Interviewer: The target is protein RnfH: MSARLSIEVCYASAGEQALIAVELPEGATLRQALDASGILRRFPQIDLDTQKVGVFGKLKPLDAVLNDHDRVEIYRPLLVDPKVSRQRRVEKTRKAGSIEGRRWQNKDSR

The starting minibinder is: SRYAEAEALINRHLELRDASGKVYDAVPLAINERDDLLAFARADGKTQALTLEVFSLTKLRARDASGRTFDVTATIIDAQ

Co-folded model of the target and the binder:
């Protein structure tokens, strides 16, 4: 067997945690680590369209090539544009609908 | 303010240092129902889950899977 990467894949939510070790061939990508770990099947609520991923706290694209001993992390969903302030947590409104193209006067323009 | 500090640490790459000087490389990935951080921390080549009670941006109390607790000082070490 040629050189292998020892990768950890981790995820947490308010009530769940997982740390999964996988071995992958050199040149393996972050996406391949997620697939090999089975973490998306174990936690079907993970949605990579809304959740970023990374390594050691740094955001990475899914096609990023991994280094040996990388810890792949799945970050919690980005609920609203950070520049809108943190009211998304306090007010608990339908902010997602307002931000994503349903503004009060929206919206057909860009 | 405890929640605000926890939110500020989410997804950040942290160095946690305990009273003995032992260093953990950690990333908090979630906040639980008690407003504690759920993090994965590496020390001595081993990664473990830690629950981090937040007193400030730099003062945390870690609890490991065995239930032992220890105080740590946190430093954000990512480029952001």
């Amino acid at each position: 067997m040629s050189a292998r990467l020892s990768i950890e894949v981790c995820y947490a939510s308010a009530g769940e945690q997982a740390l999964i070790a996988v071995e992958l061939p050199e040149g393996a990508t972050l996406r391949q680590a997620l697939d090999a770990s089975g973490i998306l099947r174990r936690f079907p609520q993970i949605d990579l369209d809304t959740q970023k991923v990374g390594v050691f706290g740094k955001l990475k694209p899914l096609d990023a090539v991994l280094n040996d001993h990388d810890r792949v992390e799945i970050y919690r969903p980005l609920l609203v544009d950070p520049k809108v302030s943190r009211q998304r947590r306090v007010e608990k409104t339908r902010k997602a609908g307002s931000i994503e193209g349903r503004r009060w006067q929206n919206k057909d323009s860009r | 303010s405890r929640y605000a500090e926890a939110e500020a640490l989410i997804n950040r790459h942290l160095e946690l240092r305990d009273a003995s000087g032992k260093v953990y490389d950690a990333v908090p990935l979630a906040i639980n129902e008690r407003d504690d951080l759920l993090a994965f921390a590496r020390a001595d080549g081993k990664t473990q889950a830690l629950t981090l009670e937040v007193f400030s941006l730099t003062k945390l109390r870690a609890r490991d899977a065995s239930g032992r607790t220890f105080d740590v000082t946190a430093t954000i070490i990512d480029a952001q």

Designer: All structures and outcomes discussed here are computed predictions, not measurements.

Interviewer: How does A8R compare with the starting design?

Designer: It ranks about the same and is not kept. The binder's position 8, in helix 1, makes no lasting contact with the target as either alanine or arginine.

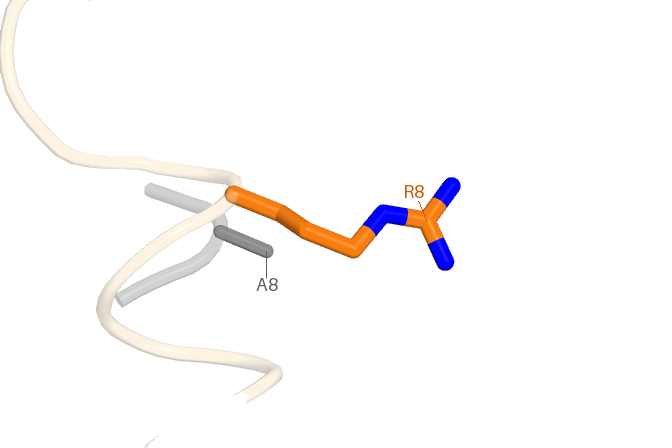
A8R, with the old side chain gray and the new one orange; target residues, blue in close-ups, are too distant to appear here. These views use one predicted model apiece and draw its polar contacts as dashes; the text counts only contacts that most of the models share.

Interviewer: What about A39H+A49K?

Designer: That mutant scores far below the start. The binder's Ala39, in strand 3, and Ala49, in strand 4, both graze target Gln17; Lys49 still does, but His39 does not. Elsewhere, binder Asp25 loses its backbone hydrogen bond to target Arg71, and binder Phe40 comes off target Tyr11. This suggests a wider disturbance, though the pair alone cannot show which change causes it.

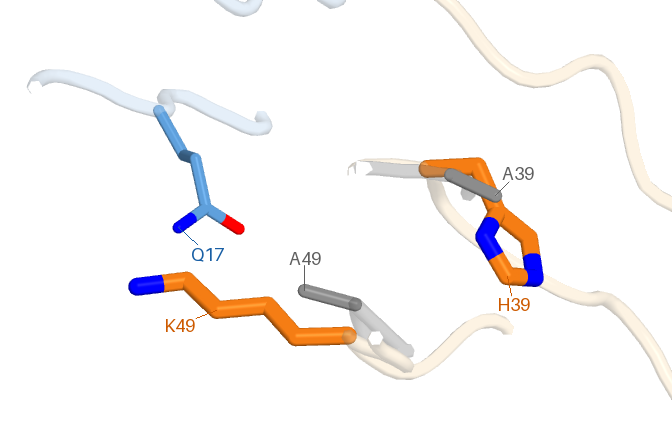
A39H+A49K, shown with target Gln17.

Interviewer: And A8R+L38I?

Designer: It ranks better and becomes the incumbent, carrying both changes forward. In binder strand 3, Leu38 rests against target Ala14 and Gln17, whereas Ile38 meets Ala12. The binder also gains hydrogen bonds to target Arg76, one from Tyr3 and one from Asn11 to its backbone. Since A8R alone makes no difference, L38I is the likely cause, perhaps because a side chain branched near the backbone suits this strand.

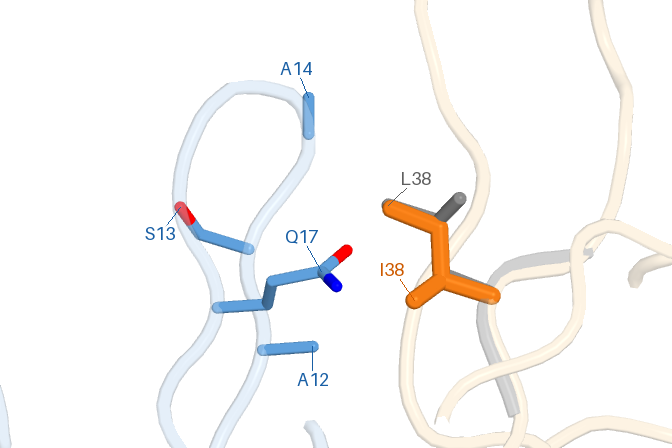
L38I beside target Ala12, Ser13, Ala14 and Gln17, with the old binder laid onto the new pose.

Interviewer: How does F40L+R42A fare?

Designer: It ranks far worse than the incumbent. In binder strand 3, the Phe40 ring covers target Cys10, Tyr11, Ala18 and Leu19, while the smaller leucine reaches only Cys10. Binder Arg42 forms a salt bridge with target Glu8, lies against Phe56 and hydrogen-bonds to the His69 backbone; alanine does none of this. Either change, or both, could be responsible.

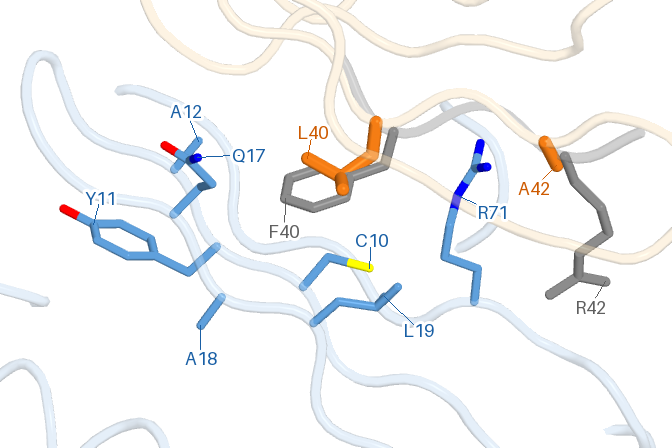
F40L+R42A among target Cys10, Tyr11, Ala18, Leu19 and Arg71.

Interviewer: What does D25E do?

Designer: It scores above the incumbent and is kept. In binder strand 2, Glu25 retains the salt bridge that Asp25 makes with target Arg71, gives up the backbone hydrogen bond to it, and now leans on target Phe56. Binder Val27 also gains contact with target Gly57. The extra methylene plausibly lets one side chain supply both charge pairing and packing, although the two new hydrogen bonds to target Arg76 disappear.

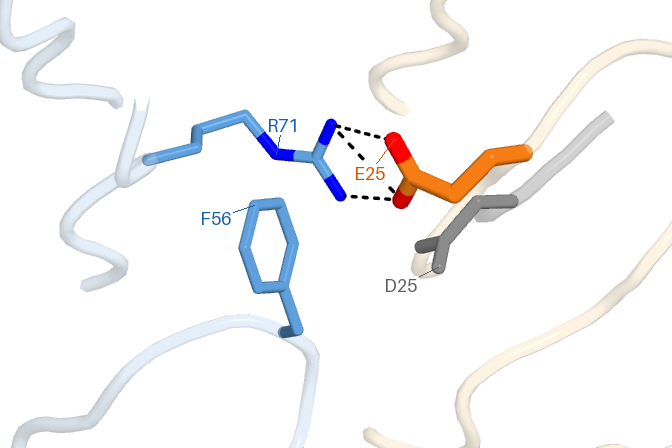
D25E with target Phe56 and Arg71.

Interviewer: How about L29Y+T47Y?

Designer: The pair ranks far worse. Binder Leu29, in strand 2, sits against target Cys10, Glu73 and Tyr75. Binder Thr47, in strand 4, hydrogen-bonds to target Glu8 and touches Leu19. With both tyrosines the binder cannot be placed reliably, so there are no new contacts to interpret.

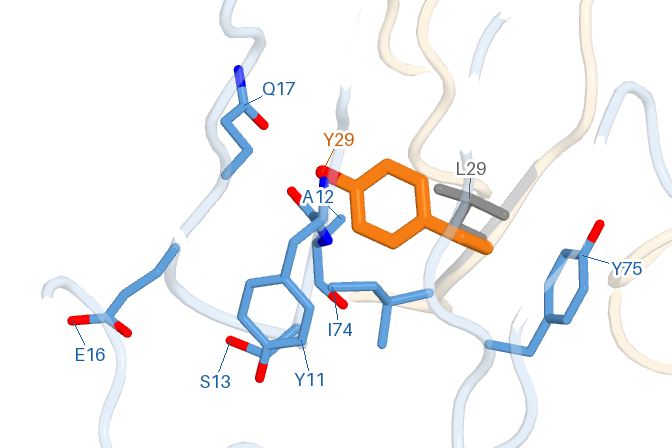
L29Y from the double mutant, laid onto the earlier pose, near target Tyr11, Ala12, Ile74 and Tyr75.

Interviewer: And L29H?

Designer: It scores far below the incumbent. Leucine's contacts with target Cys10, Glu73 and Tyr75 give way to an uncertain pose. A flat, polar ring is probably a poor substitute for an aliphatic side chain here.

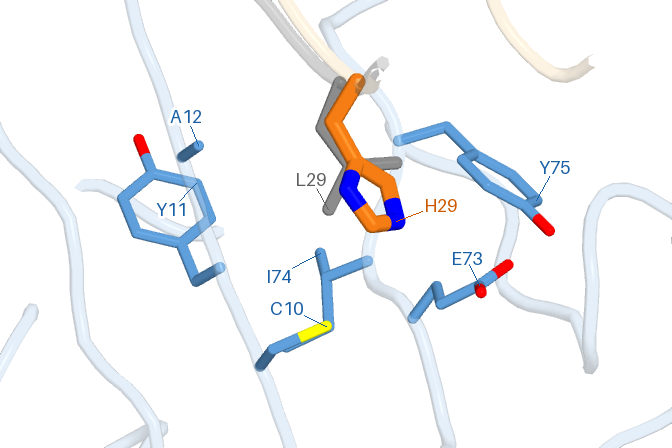
L29H with target Cys10, Glu73, Tyr75 and their neighbors.

Interviewer: What happens with A49K alone?

Designer: It ranks level with the incumbent, so Ala49 stays. The binder's new lysine lies along target Gln17 and hydrogen-bonds to it, where alanine only brushes it. However, some packing on target Cys10, Tyr11 and Ala12 is lost, which may cancel the gain. This points to A39H, or the combination, in the earlier drop, though the background now differs.

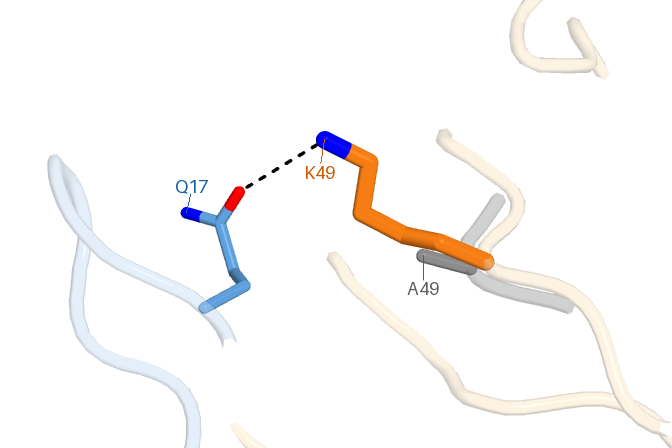
A49K next to target Gln17.

Interviewer: Where does I10V+H13R land?

Designer: It scores above the incumbent, and both changes carry forward. They sit in the binder loop after helix 1. Val10 settles against target Arg76, which Ile10 hardly reaches. Arg13 keeps the histidine's contact with target Phe56 and adds a hydrogen bond to its backbone, a job suited to a long, flexible donor. The bonds from binder Tyr3 and Asn11 to target Arg76 also return. The credit cannot be divided between the changes.

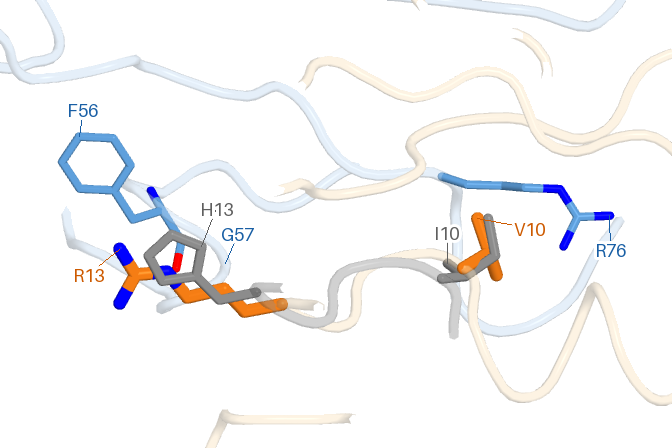
I10V+H13R with target Phe56, Gly57 and Arg76.

Interviewer: What about L29V?

Designer: That ranks far worse. Valine still touches target Glu73 and Tyr75 but loses Cys10, and binder Asn11 and Arg13 lose their hydrogen bonds to the target backbone. Being hydrophobic is apparently not enough; reach seems to matter too.

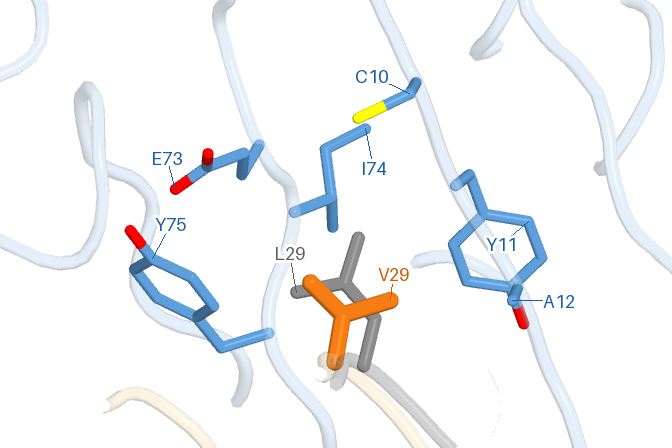
L29V among target Cys10, Tyr11, Glu73 and Tyr75.

Interviewer: How does R42W compare?

Designer: It scores below the incumbent. Tryptophan gives up the arginine's contacts with target Glu8, Phe56 and His69, and only skims Arg71. The salt bridge from binder Glu25 to target Arg71 also breaks, as does binder Arg13's hydrogen bond, so the bulky ring may be unsettling nearby interactions.

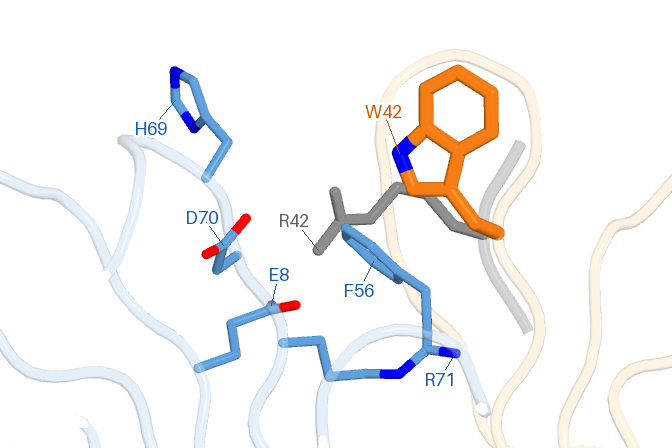
R42W with target Glu8, Phe56, His69, Asp70 and Arg71.

Interviewer: And L29Y by itself?

Designer: It ranks far worse. No dependable pose replaces leucine's fit against target Cys10, Glu73 and Tyr75, possibly because tyrosine is too large. This change is enough to account for the drop with L29Y+T47Y.

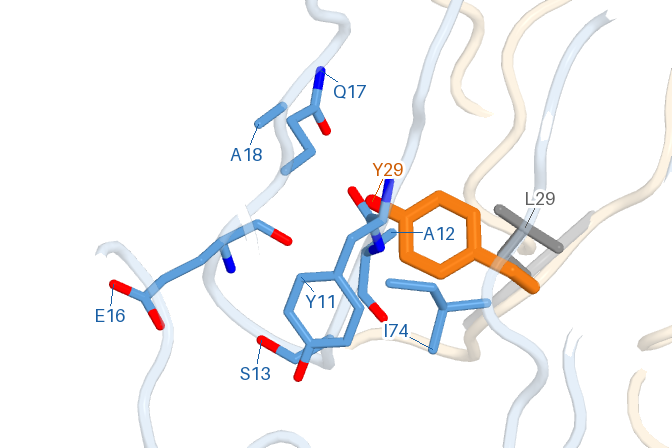
L29Y laid onto the earlier pose, near target Tyr11, Ala12, Gln17 and Ile74.

Interviewer: What does L29I give?

Designer: A worse rank, though the drop is smaller than with valine. Isoleucine keeps target Cys10 and Tyr75 and adds Tyr11 and Ala12, but loses Glu73. The hydrogen bonds from binder Tyr3 and Asn11 to target Arg76 go too. Since the size is unchanged, the position of the branch probably matters.

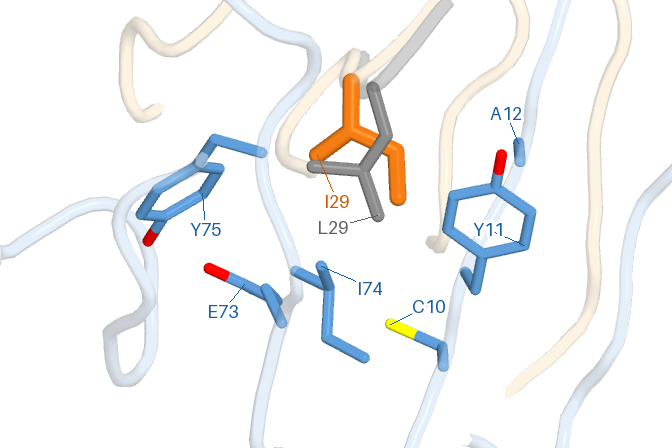
L29I beside target Cys10, Tyr11, Ala12, Glu73 and Tyr75.

Interviewer: How does E7D+N11E fare?

Designer: It scores about even with the incumbent and is not adopted. In binder helix 1, Asp7 preserves the glutamate's salt bridge to target Arg76. In the loop, Glu11 keeps the asparagine's hydrogen bond to that residue's backbone and adds another salt bridge. Binder Tyr3 and Arg13 lose their hydrogen bonds, perhaps offsetting the added attraction.

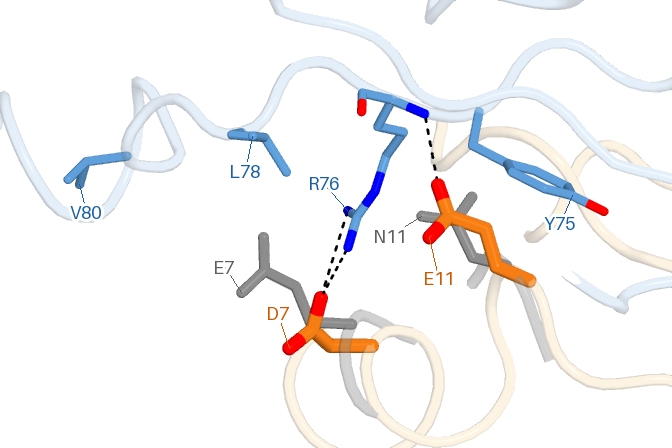
E7D+N11E with target Tyr75, Arg76, Leu78 and Val80.

Interviewer: What about R42H?

Designer: The rank is essentially unchanged, and Arg42 stays. Histidine loses the contacts with target Glu8, Phe56 and His69, while binder Tyr3 picks up target Arg88. The arginine's contacts therefore look dispensable, perhaps because they come at the cost of a positive charge near target Arg71. Their loss alone does not explain the tryptophan result.

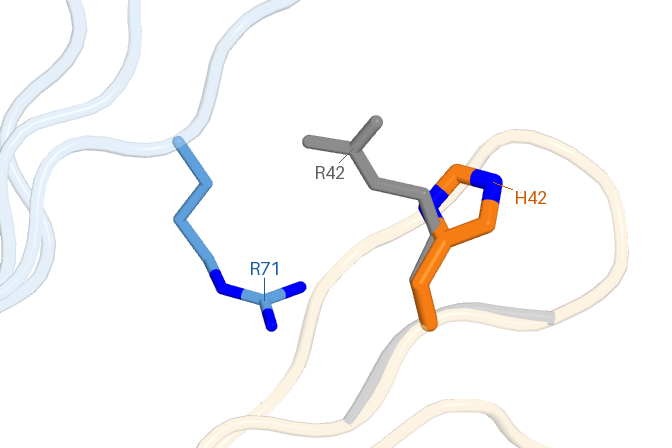
R42H near target Arg71, with the old binder laid onto the new pose.

Interviewer: And N32M+T47Y?

Designer: That mutant scores far below the incumbent. In binder strand 2, Asn32 rests on target Ala14, which methionine scarcely meets. Binder Tyr47 loses the threonine's hydrogen bond to target Glu8 and its contact with Leu19, lying instead across Glu8, Phe56 and Arg71. The binder shifts, losing Val10's packing and Arg13's hydrogen bond. Crowding by tyrosine is plausible, but neither change is tested alone.

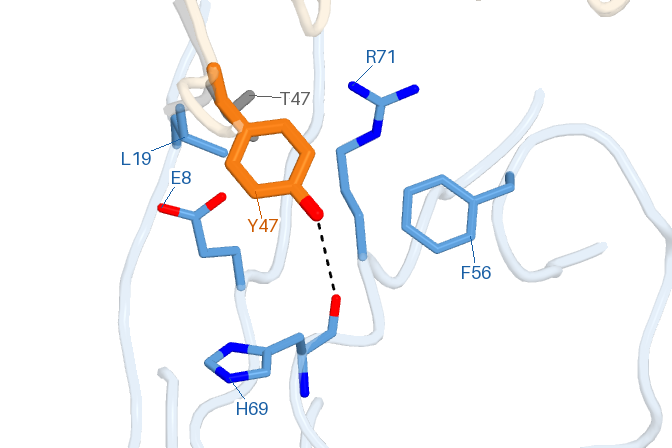
T47Y among target Glu8, Leu19, Phe56, His69 and Arg71.

Interviewer: Which design is best overall?

Designer: The one carrying A8R+I10V+H13R+D25E+L38I, which ranks far better than the start and has a confidently predicted interface. Its sequence is: SRYAEAERLVNRRLELRDASGKVYEAVPLAINERDDLIAFARADGKTQALTLEVFSLTKLRARDASGRTFDVTATIIDAQ

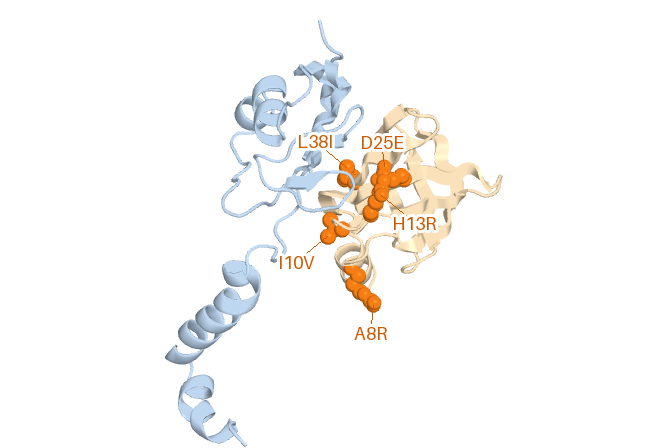
The whole final complex, with the target pale blue, the binder pale orange and the side chains that differ from the start as orange spheres.

Interviewer: What does this target want from a binder?

Designer: The predictions favor a closely fitted hydrophobic center. Binder Leu29 spans target Cys10, Glu73 and Tyr75, and outranks valine, isoleucine, histidine and tyrosine. Isoleucine is favored at binder position 38, by target Ala12. The ring of binder Phe40 covers target Cys10, Tyr11, Ala18 and Leu19, though its own contribution is never isolated.

Around that center, they favor glutamate at binder position 25, paired with target Arg71, and the combination of binder Val10 and Arg13, against target Arg76 and Phe56 respectively. Binder position 7 pairs with target Arg76 as either acid, and binder position 42 accepts arginine or histidine.

They disfavor replacing Leu29, putting tryptophan at 42, and the pairs A39H+A49K, F40L+R42A and N32M+T47Y. An added hydrogen bond or salt bridge does not guarantee stronger predicted binding, so judge each change by what the whole interface keeps as well as what it gains.